Side-chain swaps in a nanobody against a bacterial UBC core domain-containing protein

The target was a bacterial UBC core domain-containing protein: MTPEVEIAIAELKQVFAEHKIDVDPEDQGGAYVVVHDLGIGERYTPSQTWVGFTINFQYPRSDVYPHFIDPDIHRFDGAGFGQGISGPINWHNRNAIQISRRSNHWNPTHDTAAIKLLKVLEWIRKQ

The starting binder was this nanobody, numbered sequentially along its chain: EVQLVESGGGLVQAGGSLRLSCVASGITVSGRVLAWYRQPPGNERDWVATILIRKSGYADSVKGRFTVSRDNAKNTLYLQMNSLEPEDTATYYCWDYQKKIWGQGTLVTVSS

Backbone model:
């Protein structure tokens, strides 16, 4: 992993310290990351999911997106998902639903993989 | 024993400002990953802001209006809240990711 990707992994482990995190280094210096048992709120059943994503070797210059969740997640009220959710798809040997939340203004100075995951979780919880 | 104590909440008119404080004991806030969360009445606890070693991030609903900071000399985490809206009404908590400790909370009420 590049030094910047290593810093991102360390930050994820600090922010999500109560969650199991799987890290699989990517050959060019990125990583495949899965954070387990993340709460997505009571609008969904199950209300927890793993969340997977790739941190590109060009990070922090590149945004961290898309994100991937358990394909068995569905809304409690039976409504469909909104825009930016698609699948099922295979990602890193997992069957998944893809969440495409591209940052409008990715800023390497402020935006990190850990902060991005917090933003994606907030977005999911409010759908 | 690690403790986090929030203060600075109160009643404020929409468009107003407040600064919340979270005074830490048993830990040092310098270089520590800390956060603000809030719990609106009758709702789940929502993420507000996280301060990392050199960076900070904000929920979209507060970005541009709220600023998280720390004062290492006072061992205190701050949340500066500007342009407050009625939807910002909540009990605000500070959170230490490492020790998994919440503060007791401070209530902010924003009237229209």
């Amino acid at each position: 992993m590049t030094p910047e990707v290593e810093i991102a992994i360390a930050e994820l482990k600090q922010v999500f310290a109560e969650h199991k995190i799987d890290v699989d280094p990517e050959d060019q210096g990125g990583a495949y990351v899965v954070v387990h048992d993340l709460g997505i709120g009571e609008r969904y059943t199950p209300s927890q999911t793993w969340v997977g994503f790739t941190i590109n070797f060009q990070y922090p210059r590149s945004d961290v997106y898309p994100h991937f969740i358990d394909p068995d997640i569905h809304r409690f009220d039976g409504a469909g998902f909104g825009q930016g959710i698609s699948g099922p798809i295979n990602w890193h040997n997992r069957n998944a639903i893809q969440i495409s939340r591209r940052s409008n203004h990715w800023n390497p100075t402020h935006d990190t993989a850990a902060i991005k995951l917090l933003k994606v979780l907030e977005w999911i919880r409010k759908q | 024993e690690v403790q986090l104590v929030e203060s600075g909440g109160g009643l404020v008119q929409a468009g107003g400002s407040l600064r919340l404080s979270c005074v830490a004991s048993g830990i040092t806030v310098s270089g520590r990953v800390l956060a603000w969360y809030r719990q609106p009445p009758g709702n789940e606890r929502d993420w507000v802001a996280t301060i990392l070693i050199r960076k900070s991030g904000y929920a979209d609903s507060v970005k541009g209006r709220f600023t998280v900071s720390r004062d290492n000399a006072k061992n205190t985490l701050y949340l500066q809240m500007n342009s407050l809206e009625p939807e910002d009404t909540a009990t605000y908590y500070c959170w230490d990711y490492q020790k998994k400790i919440w503060g007791q909370g401070t209530l902010v009420t924003v009237s229209s």

Every structure here, like every gain, loss or tie in binding, was computed rather than measured.

The first mutant was R32K+K55G. Binder Arg32 had no steady contact, while Lys55 lay against target His110 and Thr112. Together the swaps improved the predicted affinity, and this became the working design. Lys32 found no steady partner either, and Gly55 only grazed His110. Possibly a long side chain fitted poorly beside that target loop.

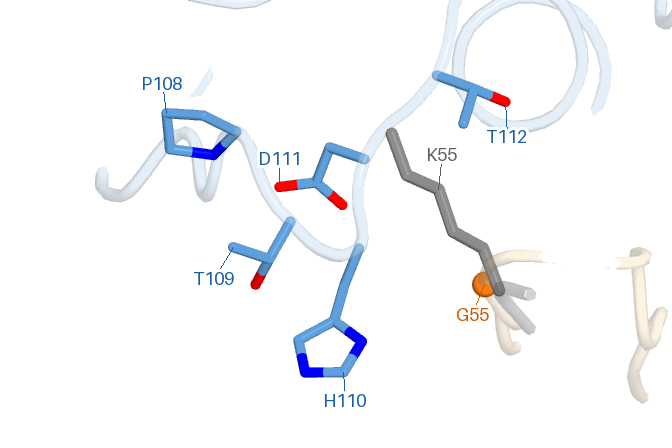
K55G beside target His110 and Thr112, with the old side chain gray, the new one orange and target residues blue. These views use one predicted model apiece and draw its polar contacts as dashes; the text follows the consensus of the predictions, so the two can differ.

Next came Y58V+K100Q. Binder Tyr58 brushed target Lys119, and Lys100 rested on target Glu18. The model rated this a likely better binder, and both swaps were carried forward. Val58 still brushed Lys119, Gln100 hydrogen-bonded to Glu18, and binder Lys63 no longer sat near Lys119. The new bond or the reduced repulsion may have helped.

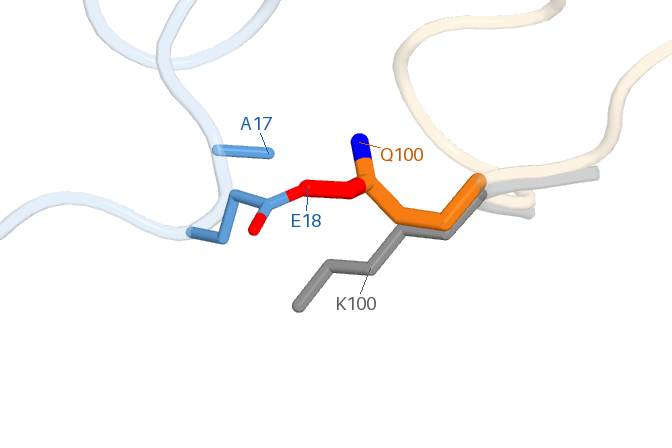
K100Q beside target Ala17 and Glu18.

L52Y+A59N replaced a leucine nestled against target Glu11, Thr112 and Ile115, and an alanine grazing target Glu122. Predicted binding fell sharply. The mutant could not be placed reliably, so crowding by the tyrosine is only a guess.

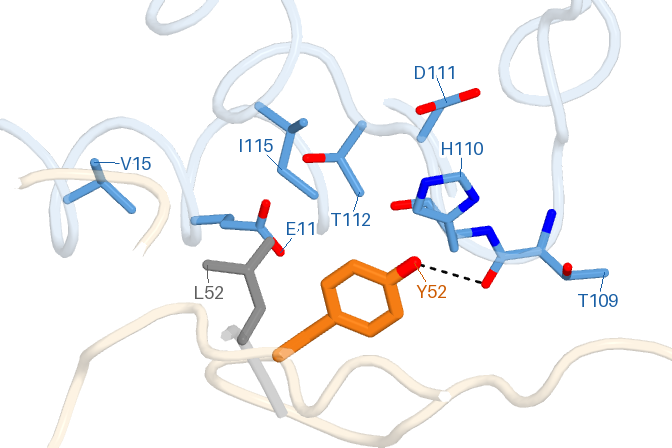
L52Y beside target Glu11, Thr112 and Ile115.

Y97F+Q100K changed the tyrosine on target Val15 and the glutamine bonded to target Glu18. The computed affinity suffered. Phe97 kept the Val15 contact, Lys100 formed a salt bridge with Glu18, and binder Asp60 gained one with target Arg101. These contacts do not readily explain the loss, though both comparisons at position 100 favored the design with glutamine.

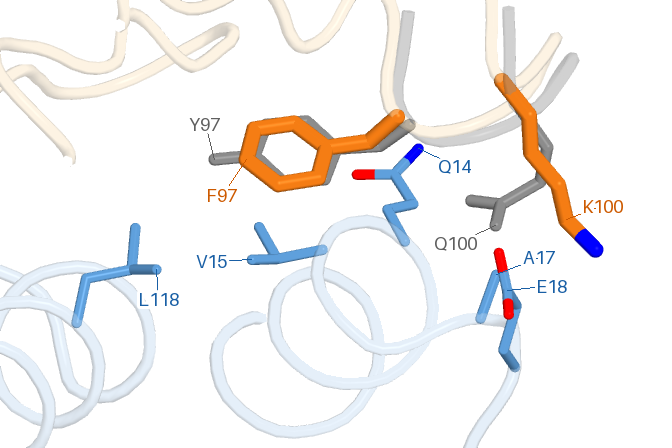
Y97F+Q100K beside target Val15 and Glu18.

In V33L+G55H, the old valine leaned on target Gln14, and the glycine skimmed target Thr109 and His110. This was predicted to be a poorer binder. Leu33 stayed on Gln14, while His55 pressed against the target loop and hydrogen-bonded to Thr109's backbone. Binder Leu52 lost target Thr112, so the histidine may have competed for space.

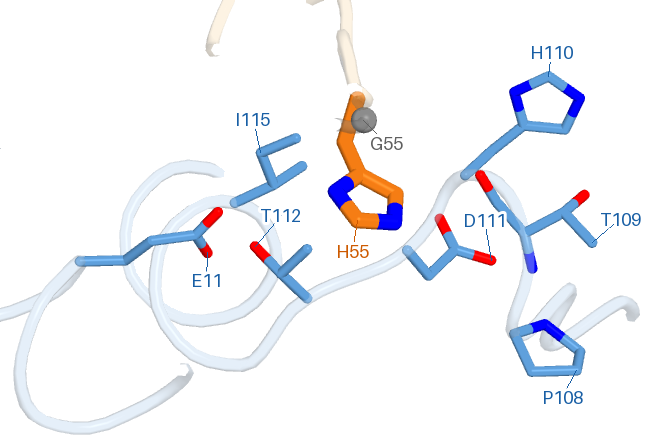
G55H beside target Thr109, His110 and Thr112.

S56T+G57E altered two residues lightly touching target Ile115, the serine also reaching target His110. Modelled binding dropped steeply. Thr56 made a backbone hydrogen bond with His110, and Glu57 formed a salt bridge with target Lys119 but approached the target's negative Asp111. The binder shifted, and its Trp47 lost target Leu118 and Lys119, which may have outweighed the new bonds.

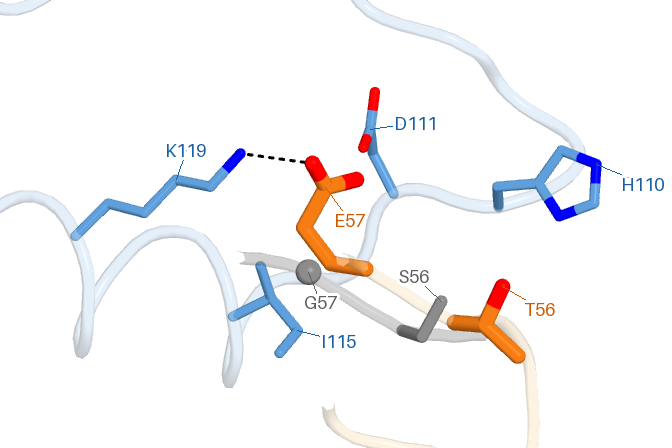
S56T+G57E beside target His110, Asp111, Ile115 and Lys119.

T50Y+Y97L replaced the threonine on target Ile115 and Leu118 and the tyrosine on target Val15. The pair gave a much lower predicted affinity, with no dependable pose. A ring at position 50 may not fit against the target helix, though Leu97 could share the blame.

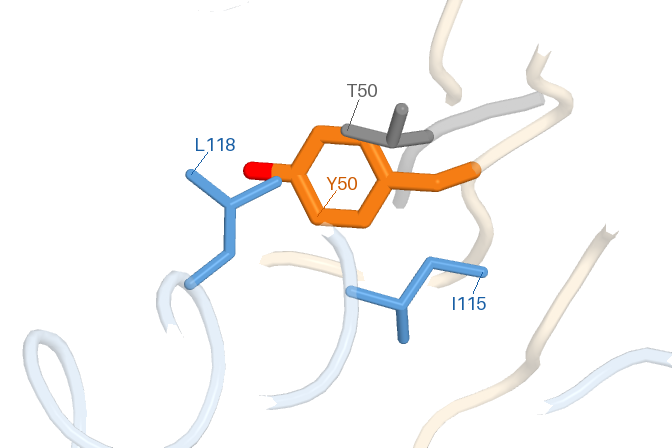
T50Y beside target Ile115 and Leu118.

T50W+G57L changed the same threonine and the glycine grazing target Ile115. The prediction was a far poorer binder, without a trustworthy placement. Greasy side chains suit isoleucine and leucine in principle, but these probably lacked room.

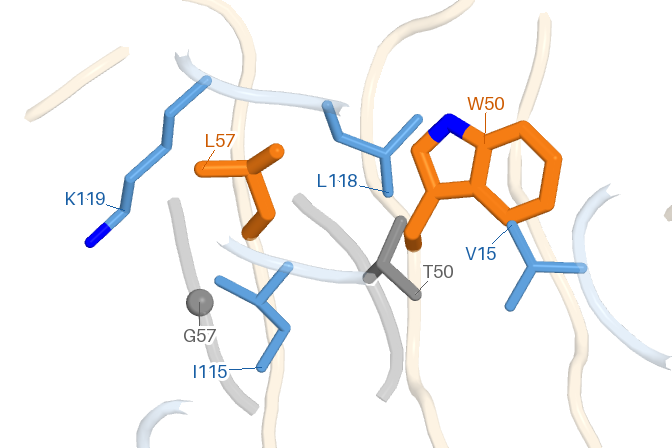
T50W+G57L beside target Ile115, Leu118 and Lys119.

V33F+L52Y put rings in place of the valine on target Gln14 and the leucine on target Glu11, Thr112 and Ile115. Computed binding went far down. Phe33 reached target Glu11, Gln14 and Val15, while Tyr52 lost Glu11. Two large neighboring rings may have crowded each other.

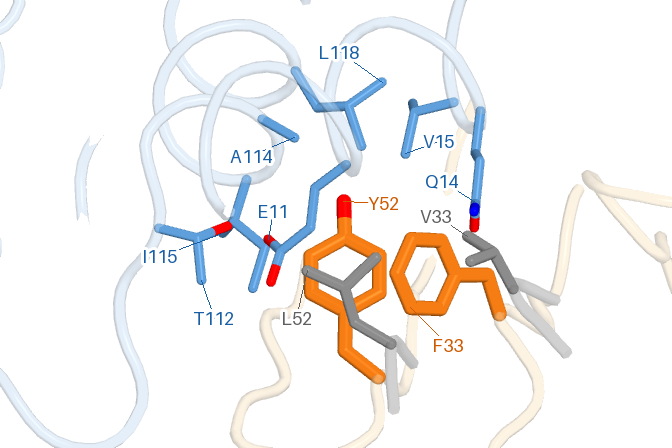
V33F+L52Y beside target Glu11, Gln14, Val15 and Ile115.

G55S+S56A changed a glycine skimming target Thr109 and His110 and a serine skimming target His110 and Ile115. Predicted affinity was about the same, and the working design stayed. Ser55 settled against His110, which Ala56 only brushed. Small residues appeared to be tolerated here.

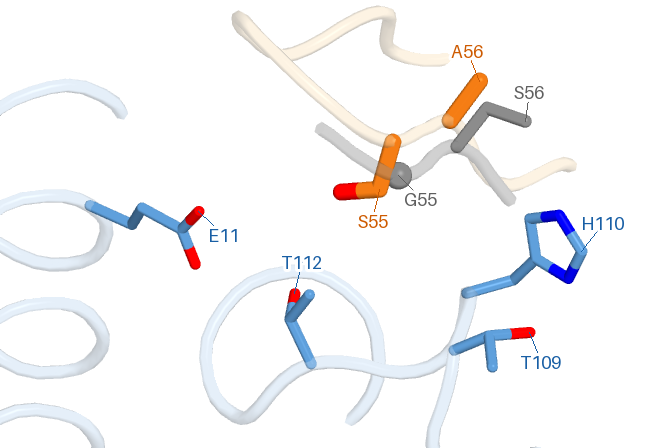
G55S+S56A beside target Thr109, His110 and Thr112.

R54K+G55Q swapped that glycine again, along with an arginine grazing target Glu11 and Thr112. The model made this a likely weaker binder. Lys54 had no steady contact, Gln55 lay on target His110 and Thr112, and binder Lys63 again neared target Lys119. Gln55 echoed the original lysine's contacts, suggesting that length here was unhelpful.

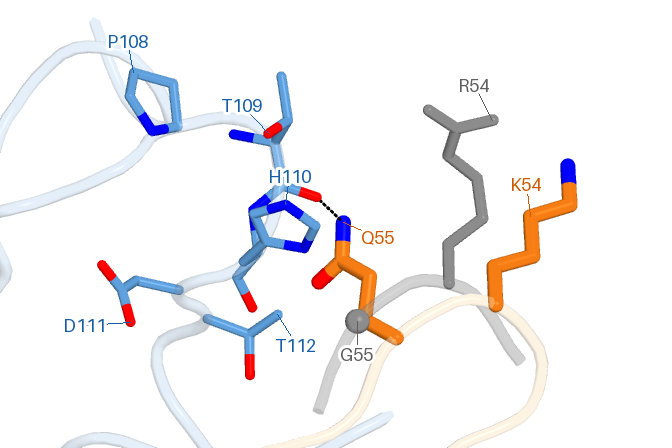
R54K+G55Q beside target His110 and Thr112.

V33H+T50G replaced the valine on target Gln14 and the threonine on target Ile115 and Leu118. Predicted binding went up, making this the working design. His33 lay against target Glu11, Gln14 and Val15 and hydrogen-bonded to Gln14. Gly50 hardly met Ile115, and binder Leu52 traded target Thr112 for Val15. Histidine offers polar ring atoms that leucine and phenylalanine lack, and glycine may have made room, but their effects cannot be separated.

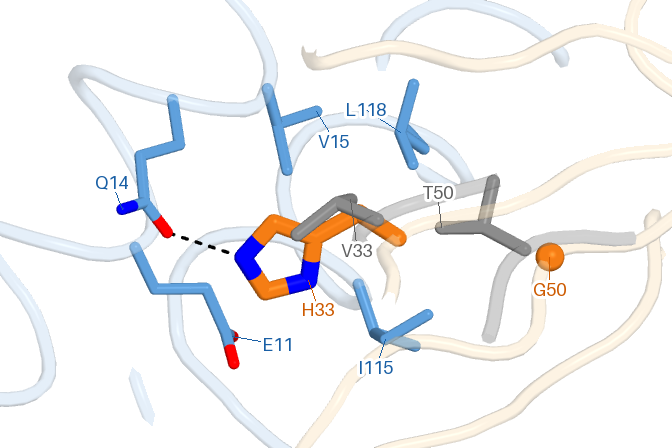
V33H+T50G beside target Glu11, Gln14, Val15 and Ile115.

G55Y+Y97I changed the glycine now skimming target Glu11, His110, Thr112 and Ile115, and the tyrosine on target Val15. Modelled affinity was badly compromised, and no reliable pose emerged. Bulk at 55 or the missing ring at 97 could be responsible.

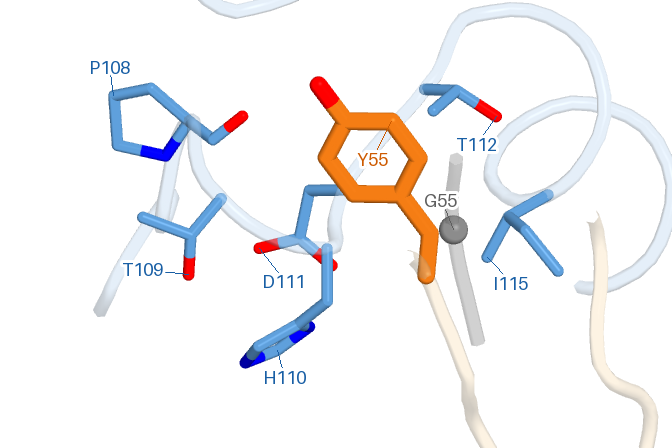
G55Y laid onto the earlier design's pose, beside target His110, Thr112 and Ile115.

I53V+G55F altered the same glycine and an isoleucine brushing target Glu11. This mutant was expected to bind far less well. It docked differently, with Val53 on target Glu4 and Phe55 on target Glu4, Pro60 and Arg61. Perhaps the ring could not fit the earlier arrangement.

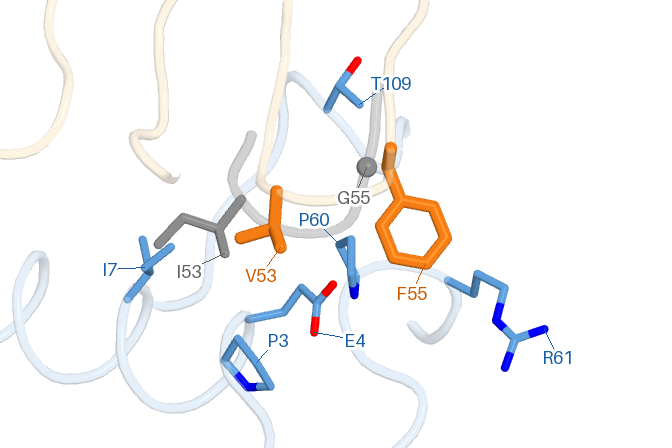
I53V+G55F beside target Glu4, Pro60 and Arg61, with the old binder laid onto the new pose.

G55K+V58Y restored two starting residues, replacing the glycine by the target's His110 loop and the valine grazing target Lys119. Predicted binding plunged. No convincing pose was available to explain it, but the result fitted a preference for small residues at 55.

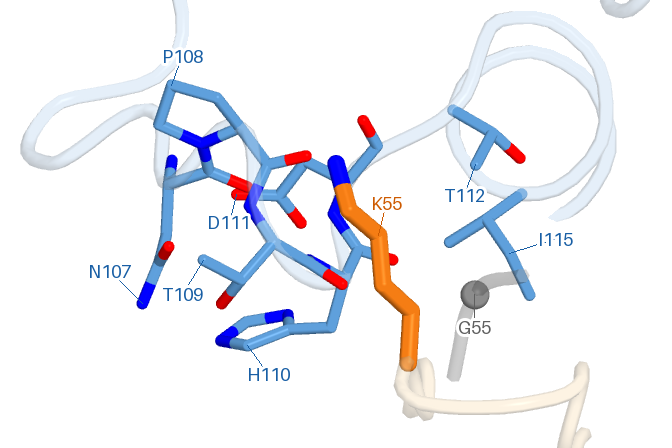
G55K laid onto the earlier design's pose, beside target His110 and Thr112.

L52F+R54V replaced the leucine on target Glu11, Val15 and Ile115 and the arginine now on target Ile7. The swaps greatly reduced the computed affinity. Phe52 added target Ala114 and Leu118, but Val54 lost Ile7 and binder His33 lost Val15. The ring may have gained its contacts at the histidine's expense.

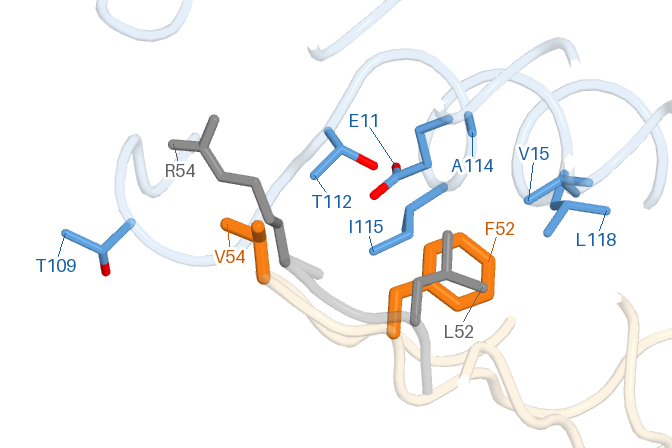
L52F+R54V beside target Val15, Ala114, Ile115 and Leu118.

R54D+G57Q changed the arginine on target Ile7 and the glycine brushing target Ile115 and Lys119. The model suggested a much weaker binder and could not place it with confidence. Aspartate might be repelled by target Glu11, or glutamine might crowd the helix.

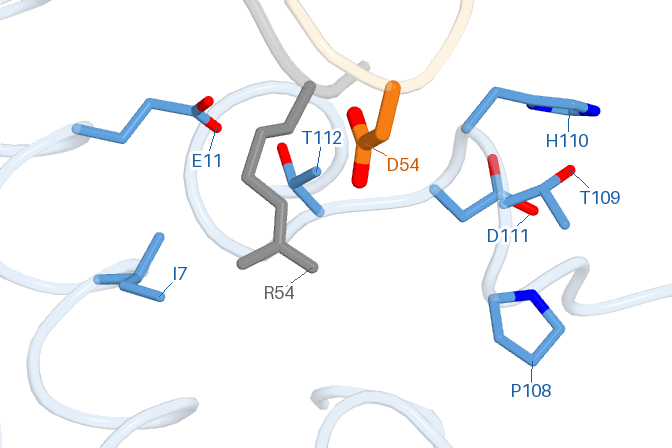
R54D laid onto the earlier design's pose, beside target Ile7, Glu11 and Asp111.

G50N+G57R gave side chains to two glycines that lightly touched target Ile115. Predicted binding fell a long way, leaving the pose uncertain. Both positions may be short of space, and arginine could also repel target Lys119.

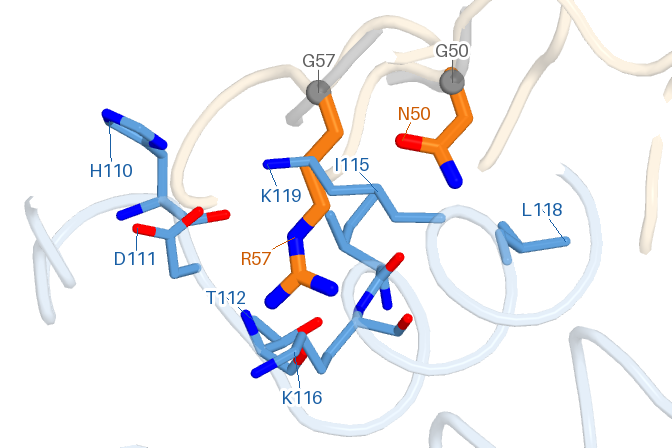
G50N+G57R laid onto the earlier design's pose, beside target Ile115, Leu118 and Lys119.

The best design overall carried R32K+V33H+T50G+K55G+Y58V+K100Q and was predicted to bind far better than the start, with a confidently modelled interface: EVQLVESGGGLVQAGGSLRLSCVASGITVSGKHLAWYRQPPGNERDWVAGILIRGSGVADSVKGRFTVSRDNAKNTLYLQMNSLEPEDTATYYCWDYQKQIWGQGTLVTVSS

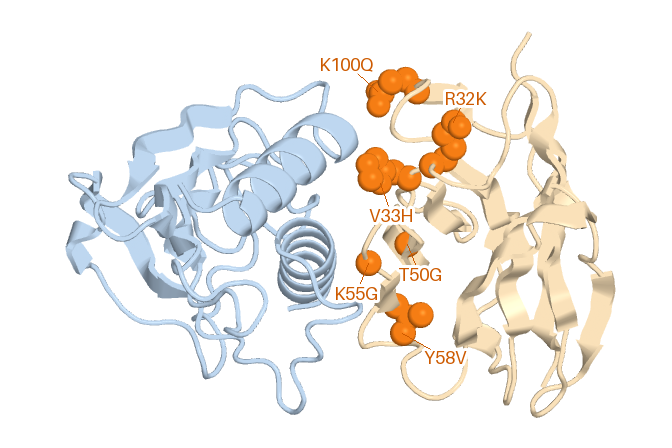
The final complex, with the target pale blue, the binder pale orange and side chains that differ from the start as orange spheres.

Because the swaps came in pairs, preferences at single positions are inferences. The predictions favor a polar ring, histidine, at binder position 33 to bond with target Gln14, and leucine at 52 against target Glu11, Val15 and Ile115. They also favor keeping Tyr97 on target Val15, Arg54 on target Ile7, and glutamine at 100, although that residue was not among the final contacts.

Unchanged binder residues carried the rest of the modelled interface. Trp47 lay on target Leu118 and Lys119, and Ser56 made a backbone bond with target His110. Acidic Glu44 and Asp46 paired with target Arg125, Asp46 also with target Lys126, and Asp60 with target Arg101.

Near the target's His110 loop and Ile115, the predictions favor staying small, with glycine at binder positions 50 and 57 and glycine or perhaps serine at 55. They disfavor aromatic rings at 50 and 52 and long or bulky side chains at 55 and 57, even when these add a hydrogen bond or salt bridge.